# Nanobody variants against a Chryseobacterium T9SS type A sorting domain-containing protein

Target sequence: MFSIHHNPANDVILIDTPEKMKEVNIYSVSGQKAITSQETGINIQSLSSDLYFVKITTLNQAFIRLLKKRKSTFFKGAF

Starting nanobody (VHH): QVQLQESGGGLVQPGGSLRLSCAASGFTFSNYVDSWVRQAPGEGREWVSDITSRGGITYYADSVKGRFTIARDNVKNTLYLLMDSLKSDDTAVYYCARYVYYPGSDTIISYWGQGTQVTVSS

Backbone model:
Amino acid sequence: MFSIHHNPANDVILIDTPEKMKEVNIYSVSGQKAITSQETGINIQSLSSDLYFVKITTLNQAFIRLLKKRKSTFFKGAF
Amino acid sequence: QVQLQESGGGLVQPGGSLRLSCAASGFTFSNYVDSWVRQAPGEGREWVSDITSRGGITYYADSVKGRFTIARDNVKNTLYLLMDSLKSDDTAVYYCARYVYYPGSDTIISYWGQGTQVTVSS
């Protein structure tokens, strides 16, 4: 079982999967690819508040989940 | 003809229960996720719950955990949302959705129902 933390999320999501993750792709619900990452911690501050698909690809298979992005809690680049 | 149709909404008092249904027809794909999403007036859409096609794994938004149950009957091709301990904050139009995906592709096809109104009011 894999999971996304947190959902809904403001700024960062953490992917927890028992299989070695190859990549993560985040798409708008209209199908446009917005983020690609090979890391399990993903900064989503660039995304507008909306629903997104999170597609998680492992060596053996792929899964999708719906993600609710909430308003970011700080300005991008403030750190 | 691919179609999703919700039913079962209505007016209920706080603490009450409802069962929403979503009849699915025309689907032939094996890789998909079913979801309930809700939208209150003047608000953005809010994710409620997912159920995966493989393994029937369920996930819930924190605001509904312990109160709502998602289920799918693959023989009837029907998705359910059992809602208990309803609160005024649960008032919304509830949509069912199915997201079909392909492991090696960027293609994700989403299908949405027309929605069913749930109103929790005392």
């Amino acid at each position: 079982m894999f999971s996304i933390h947190h959902n809904p999320a403001n700024d960062v999501i953490l992917i927890d999967t028992p299989e070695k993750m190859k990549e993560v792709n985040i798409y708008s619900v209209s199908g446009q690819k917005a983020i690609t990452s090979q890391e399990t911690g993903i900064n989503i501050q660039s995304l507008s508040s909306d629903l997104y698909f999170v597609k998680i690809t492992t060596l053996n298979q792929a899964f999708i989940r719906l993600l609710k992005k909430r308003k970011s809690t700080f300005f991008k680049g403030a750190f | 003809q691919v179609q999703l149709q919700e039913s079962g909404g209505g007016l209920v008092q706080p603490g009450g229960s409802l069962r929403l249904s979503c009849a699915a027809s025309g689907f032939t794909f094996s890789n998909y996720v079913d979801s309930w999403v809700r939208q209150a007036p003047g608000e953005g859409r809010e994710w409620v719950s997912d159920i995966t096609s493989r393994g029937g794994i369920t996930y819930y938004a924190d605001s509904v955990k312990g109160r709502f149950t998602i289920a799918r009957d693959n023989v009837k091709n029907t998705l359910y949302l059992l809602m208990d301990s309803l609160k005024s904050d649960d008032t919304a139009v509830y949509y069912c959705a199915r997201y079909v995906y392909y492991p090696g592709s960027d293609t994700i096809i989403s299908y949405w129902g027309q929605g069913t109104q749930v109103t929790v009011s005392s």

The site on this Chryseobacterium protein consists of strands and adjoining loops. Target residues Y27, L51, F53, I64 and L66 offer aromatic and aliphatic surfaces, while K55 and R65 offer charge. The binder meets them with its three CDR loops and part of its framework. Numbering is sequential along each chain and follows no antibody scheme.

All structures and binding outcomes here are computer predictions, not measurements. Each candidate is built on, and compared with, the parent sequence, meaning the best design up to that point.

## 1. Y99R

Binder Y99, in CDR3, rests against target F53 and L66. With Y99R, the nanobody is likely a poorer binder than the parent sequence. No reliable pose emerges, so the new contacts are unknown, but a charge probably suits this hydrophobic patch badly.

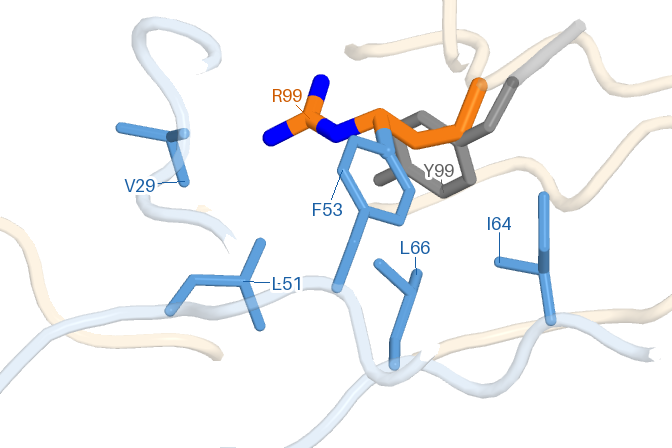
Y99R, with the old side chain in gray, the new one in orange, and target V29, L51, F53, I64 and L66 in blue. Dashes in these pictures mark polar contacts in a single prediction; some don't hold up in repeat predictions, and the text doesn't count them.

## 2. Y99K

Lysine replaces the same tyrosine beside target F53 and L66. The Y99K complex is predicted to hold together less tightly than that of the parent sequence. The pose is again uncertain. As with arginine, the cost may lie in removing a charged group from water.

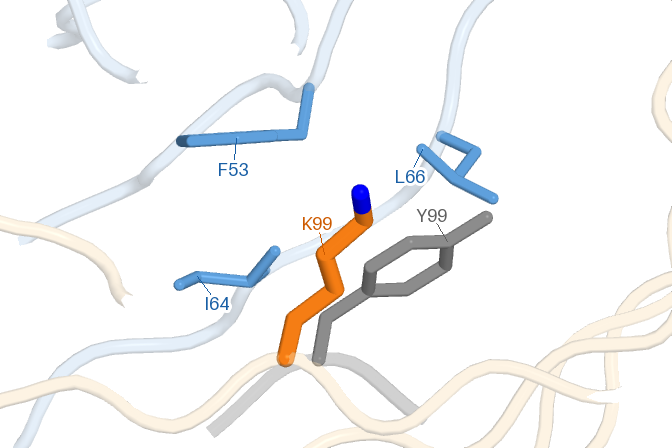
Y99K with target F53, I64 and L66.

## 3. P103K

P103, in CDR3, touches target A62 and hydrogen-bonds through its backbone to K55. Modeling suggests that, upon P103K, the binder gains a great deal of affinity, and the change is carried forward.

Lysine keeps both contacts, lies along target T57, N60 and Q61, and hydrogen-bonds to the L59 backbone. Its length and flexibility plausibly let it reach a stretch that proline cannot.

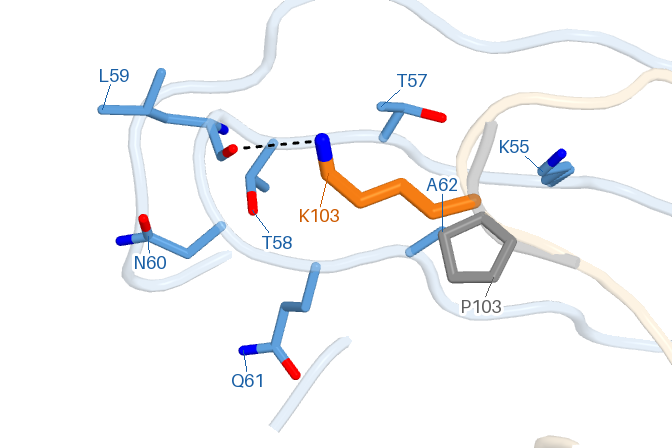
P103K with target K55 and the stretch from T57 to A62.

## 4. V33T

V33, in CDR1, sits against target I64. The binder bearing V33T is predicted to engage the target far less tightly than the parent sequence does.

Threonine trades that packing for a hydrogen bond to the I64 backbone. Binder S110 gains contact with target F53, but binder Y102 and K103 lose their backbone bonds to target K55, and K103 leaves target T57. The penalty may reflect this shift in CDR3 more than the hydroxyl itself.

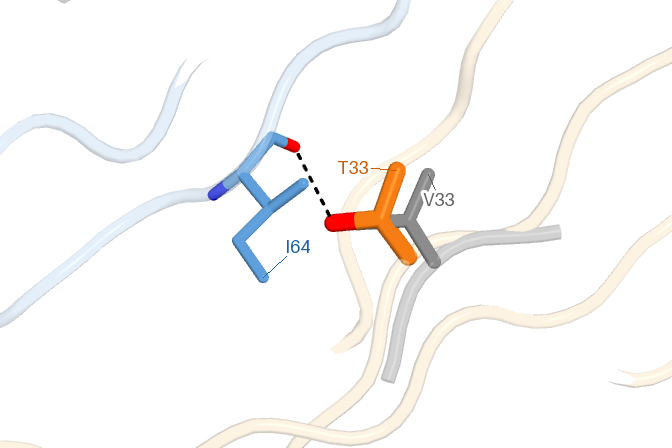
V33T with target I64.

## 5. Y59A/Y102K

Y59, in CDR2, hydrogen-bonds to the backbone of target F2 and leans on R65. Y102, in CDR3, bonds through its backbone to target K55. The Y59A/Y102K form is expected to grip the target much less tightly.

K102 preserves the backbone bond and A59 still touches target R65, but the F2 bond is gone. Losing Y59 is the likelier cause, although neither change is tested alone.

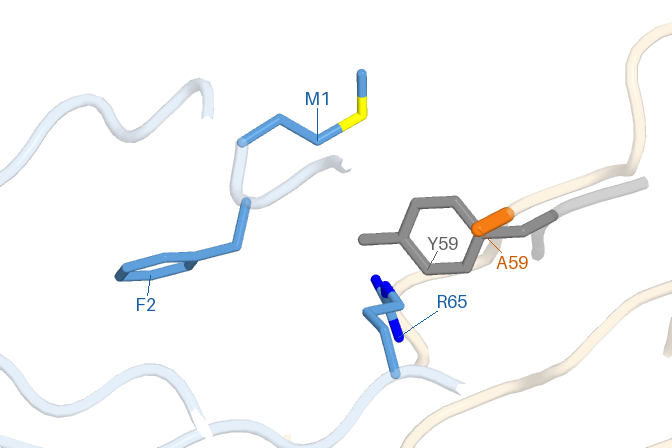
Y59A with target M1, F2 and R65.

## 6. Y99A

Alanine replaces the CDR3 tyrosine that contacts target F53 and L66. Y99A likely makes a better binder than the parent sequence, and it is kept.

A99 still touches target F53. Binder T107 and S110 gain hydrogen bonds to the backbones of target G31 and V29, respectively. Binder Y101 exchanges target F63 for K55, while binder Y102 and K103 lose their backbone bonds to K55. A small, uncharged residue may let the loop settle in a way that tyrosine, arginine and lysine do not.

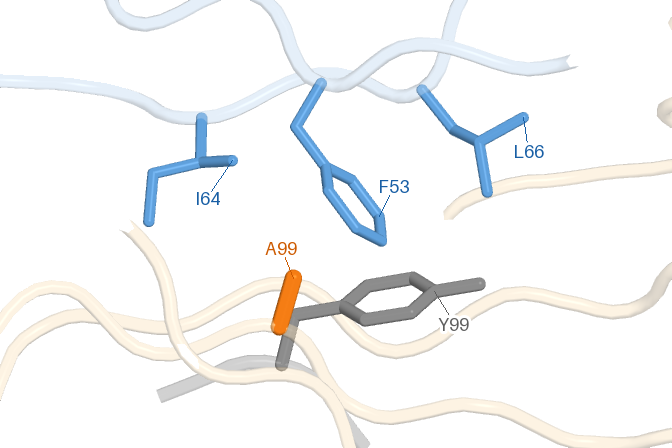
Y99A with target F53, I64 and L66.

## 7. V100I/T107I

In CDR3, V100 only grazes target I64, and T107 hydrogen-bonds to the target's G31 backbone. The V100I/T107I complex is computed to be about as tight as that of the parent sequence, which stays in place.

Neither isoleucine makes a lasting contact. Binder Y102 and K103 regain their bonds to target K55, and binder Y101 returns from target K55 to F63, perhaps offsetting the lost G31 bond.

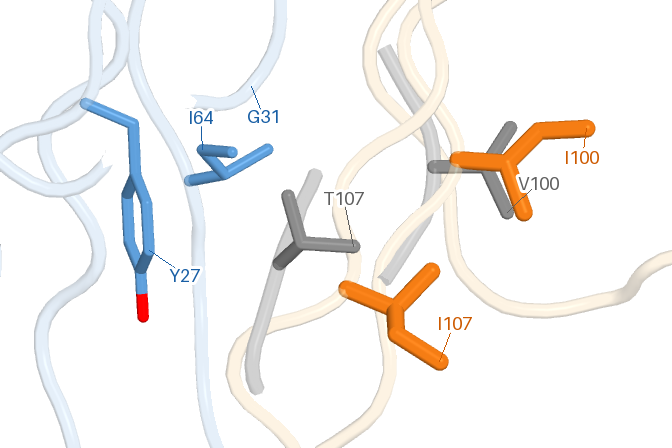
V100I/T107I with target Y27, G31 and I64.

## 8. I108S

I108, in CDR3, nestles among target Y27, F53 and I64. Modeling suggests that, upon I108S, the binder suffers a large loss of affinity. The candidate cannot be placed with confidence, but serine is probably too small and polar to cover these hydrophobic side chains.

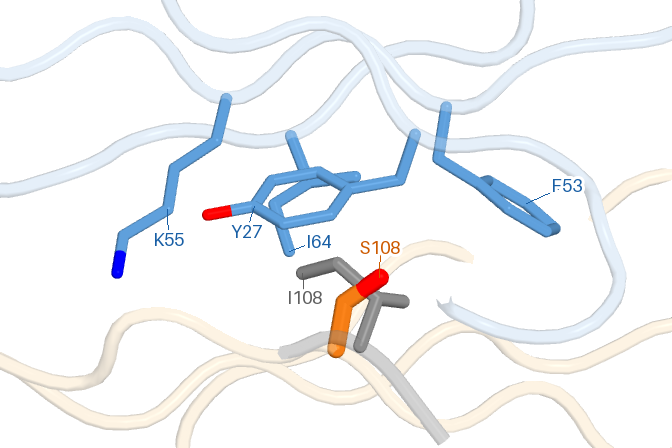
I108S with target Y27, F53, K55 and I64.

## 9. V33T/I57Y

V33 in CDR1 contacts target I64, and I57 in CDR2 contacts target M1. The binder bearing V33T/I57Y is predicted to engage the target more tightly, and it becomes the parent sequence.

T33 now both packs against target I64 and bonds to its backbone. Y57 spans target M1 and F63, binder T52 and R54 also meet F63, and binder A99 reaches target I64. Packing around F63 may explain the gain, but I57Y is not tested alone, and threonine may behave differently now that A99 is present.

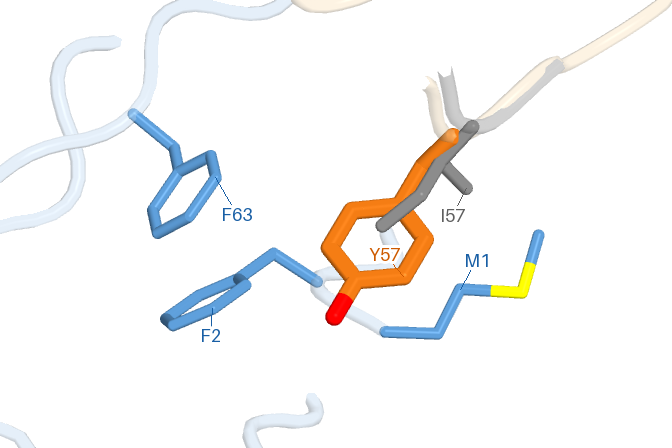
I57Y with target M1, F2 and F63.

## 10. Y101T

Y101, in CDR3, lies across target K55, A62 and I64. The Y101T form is expected to grip the target about as tightly, and it is not adopted. Threonine gives up A62 but keeps the other contacts and adds a hydrogen bond to K55, which may compensate for the missing ring.

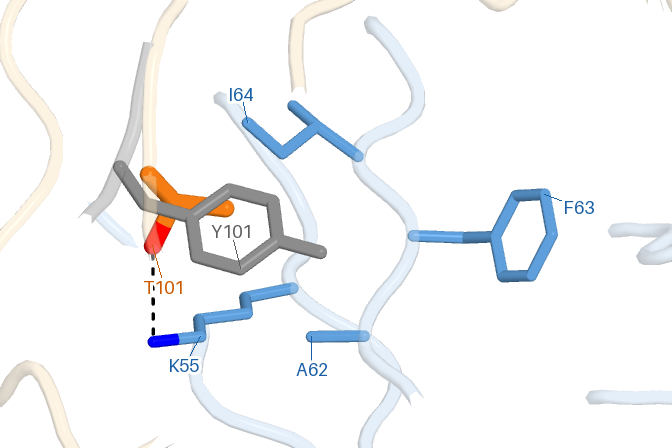
Y101T with target K55, A62, F63 and I64.

## 11. T33V/V100G

Binder T33 touches target I64 and bonds to its backbone, while binder V100 just brushes it. T33V/V100G is likely on par with the parent sequence, which is retained.

V33 loses the hydrogen bond but contacts target F53 and I64, and G100 remains marginal. Binder A99 leaves target I64, and framework W112 moves from target V29 to L51. Threonine at position 33 therefore seems dispensable in this setting.

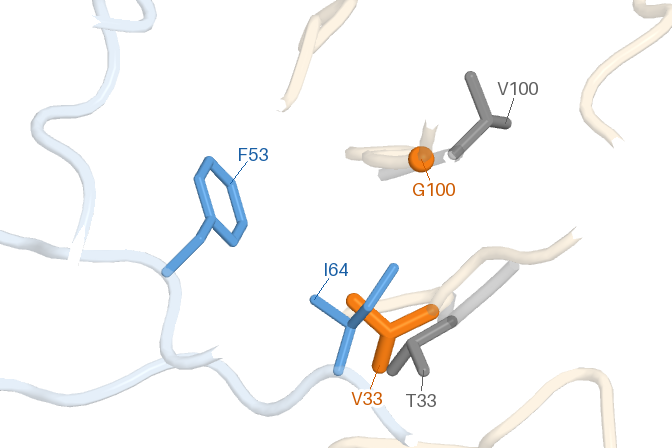
T33V/V100G with target F53 and I64.

## 12. D50E

Binder D50, in CDR2, forms a salt bridge with target R65 and a hydrogen bond to the L66 backbone. The D50E complex is predicted to be less tight than that of the parent sequence.

Glutamate keeps both interactions and adds packing against both residues, so the contacts do not explain the loss. The longer side chain might have to strain to reach the same partners.

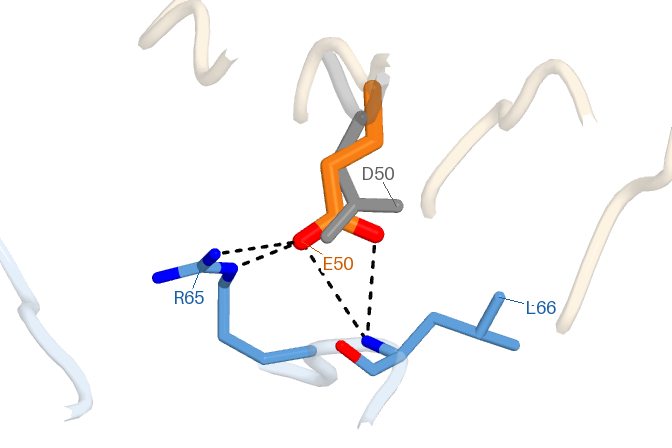
D50E with target R65 and L66.

## 13. Y59N/A99P

Binder Y59 covers target M1, F2 and R65 and bonds to the F2 backbone. Binder A99 touches target F53 and I64. Modeling suggests that, upon Y59N/A99P, affinity falls sharply.

N59 retains only R65, whereas P99 keeps alanine's contacts. Binder D50 loses its bond to target L66, and binder R54 leaves target F63. New hydrogen bonds to target K55 and G31 apparently fail to compensate. Losing hold of the target's first residues is a plausible cause, though proline may also constrain CDR3.

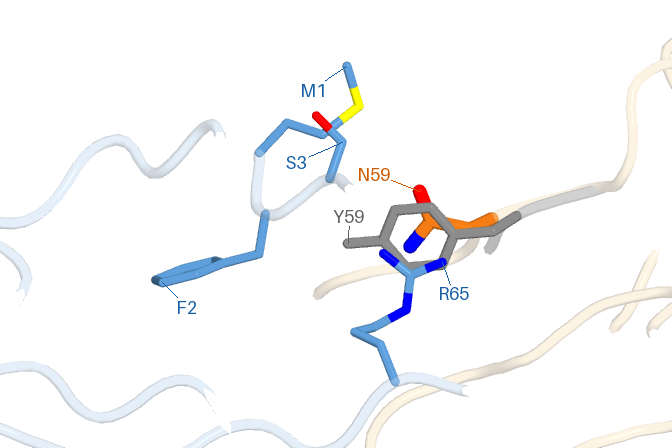
Y59N with target M1, F2, S3 and R65.

## 14. R54T

R54, in CDR2, rests on target F63. The binder bearing R54T is predicted to engage the target about as tightly as the parent sequence does, so R54 stays. Threonine also touches F63, suggesting that this contact needs neither length nor charge.

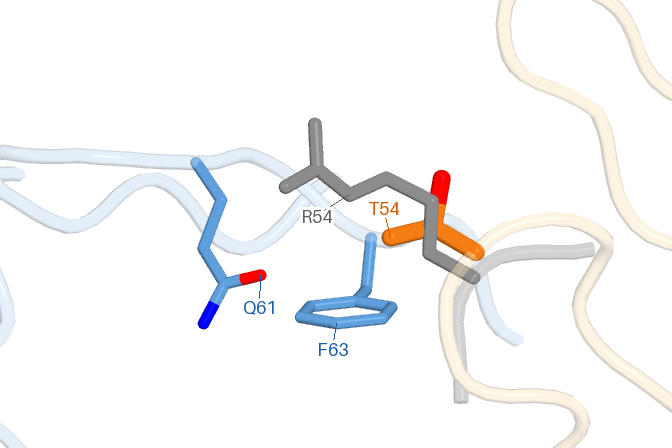
R54T with target Q61 and F63.

## 15. T107S

T107, in CDR3, hydrogen-bonds to the backbone of target G31. The T107S form is expected to grip the target about as tightly, and it is not carried forward. Serine loses the bond and only skims target Y27. As in the candidate with isoleucine here, the bond appears to matter little.

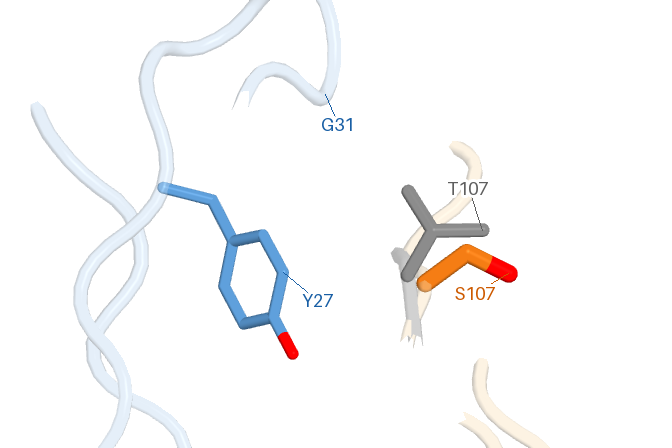
T107S with target Y27 and G31.

## 16. A99D/V100I

In CDR3, A99 contacts target F53 and I64, and V100 scarcely reaches I64. A99D/V100I likely makes a far poorer binder than the parent sequence.

No dependable pose is found. Aspartate is the main suspect, since it brings charge to a hydrophobic patch and V100I is tolerated alongside T107I, but this pair does not isolate it.

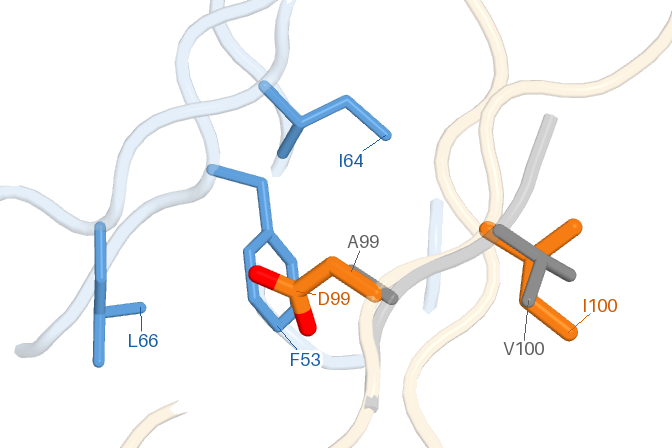
A99D/V100I laid onto the pose of the parent sequence, with target F53, I64 and L66.

## 17. S110T

S110, in CDR3, bonds to the backbone of target V29 and touches F53. The S110T complex is computed to be about as tight as that of the parent sequence, so serine remains.

Threonine preserves both contacts, presumably because it too is small and carries a hydroxyl. Binder Y101, Y102 and K103 pick up contacts with target F63, K55 and L59, respectively, without evident benefit.

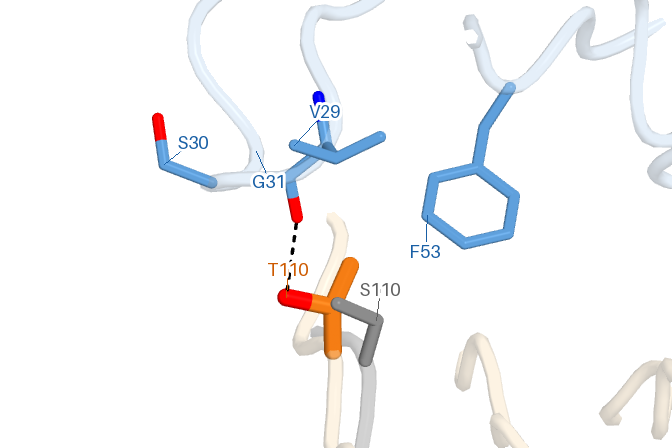
S110T with target V29, S30, G31 and F53.

## 18. I108E

Glutamate replaces the CDR3 isoleucine lying against target Y27, F53 and I64. Modeling suggests that, upon I108E, the binder loses much of its affinity.

E108 still touches target Y27 and F53 and makes a backbone-to-backbone bond with G31, but it loses I64. As with serine, a polar group seems a poor substitute for hydrophobic bulk.

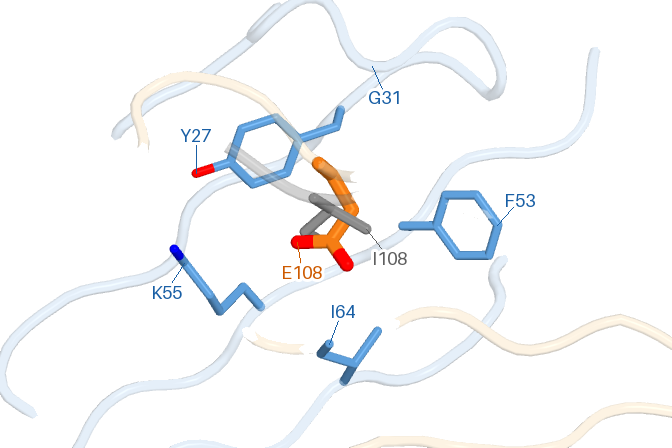
I108E with target Y27, G31, F53, K55 and I64.

## The resulting design

The best design is candidate 9, which carries V33T/I57Y/Y99A/P103K. It is predicted to bind far better than the starting nanobody, and its interface is modeled with confidence.

Final sequence: QVQLQESGGGLVQPGGSLRLSCAASGFTFSNYTDSWVRQAPGEGREWVSDITSRGGYTYYADSVKGRFTIARDNVKNTLYLLMDSLKSDDTAVYYCARAVYYKGSDTIISYWGQGTQVTVSS

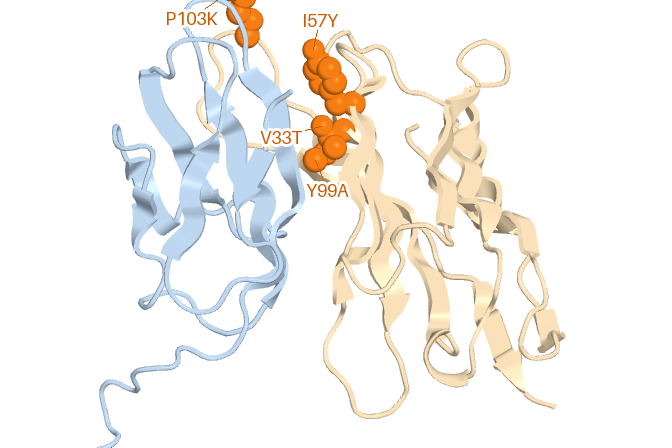
The final complex, with the target in pale blue, the binder in pale orange and the side chains of V33T/I57Y/Y99A/P103K as orange spheres.

## What this target wants from a binder

The predictions favor hydrophobic cover for target Y27, F53 and I64, supplied by binder I108 with a small, uncharged alanine at 99. Lysine at binder position 103 gives the largest predicted gain, although its initial contacts do not persist in the final model.

In CDR2, they favor aspartate at 50 to pair with target R65, and tyrosine at 59 to reach the target's F2 backbone. Binder Y57, against target M1 and F63, is favored together with T33, whose effect appears to depend on context. Framework V37, R45 and W47 also contact the target, with R45 forming a salt bridge to target D50, but they are untested. Binder positions 100, 101, 107, 110 and 54 tolerate some substitution.

The predictions argue against charge at binder position 99, polar or charged residues at 108 and a longer acid at 50. On the evidence of paired changes, small side chains at 59 are also best avoided.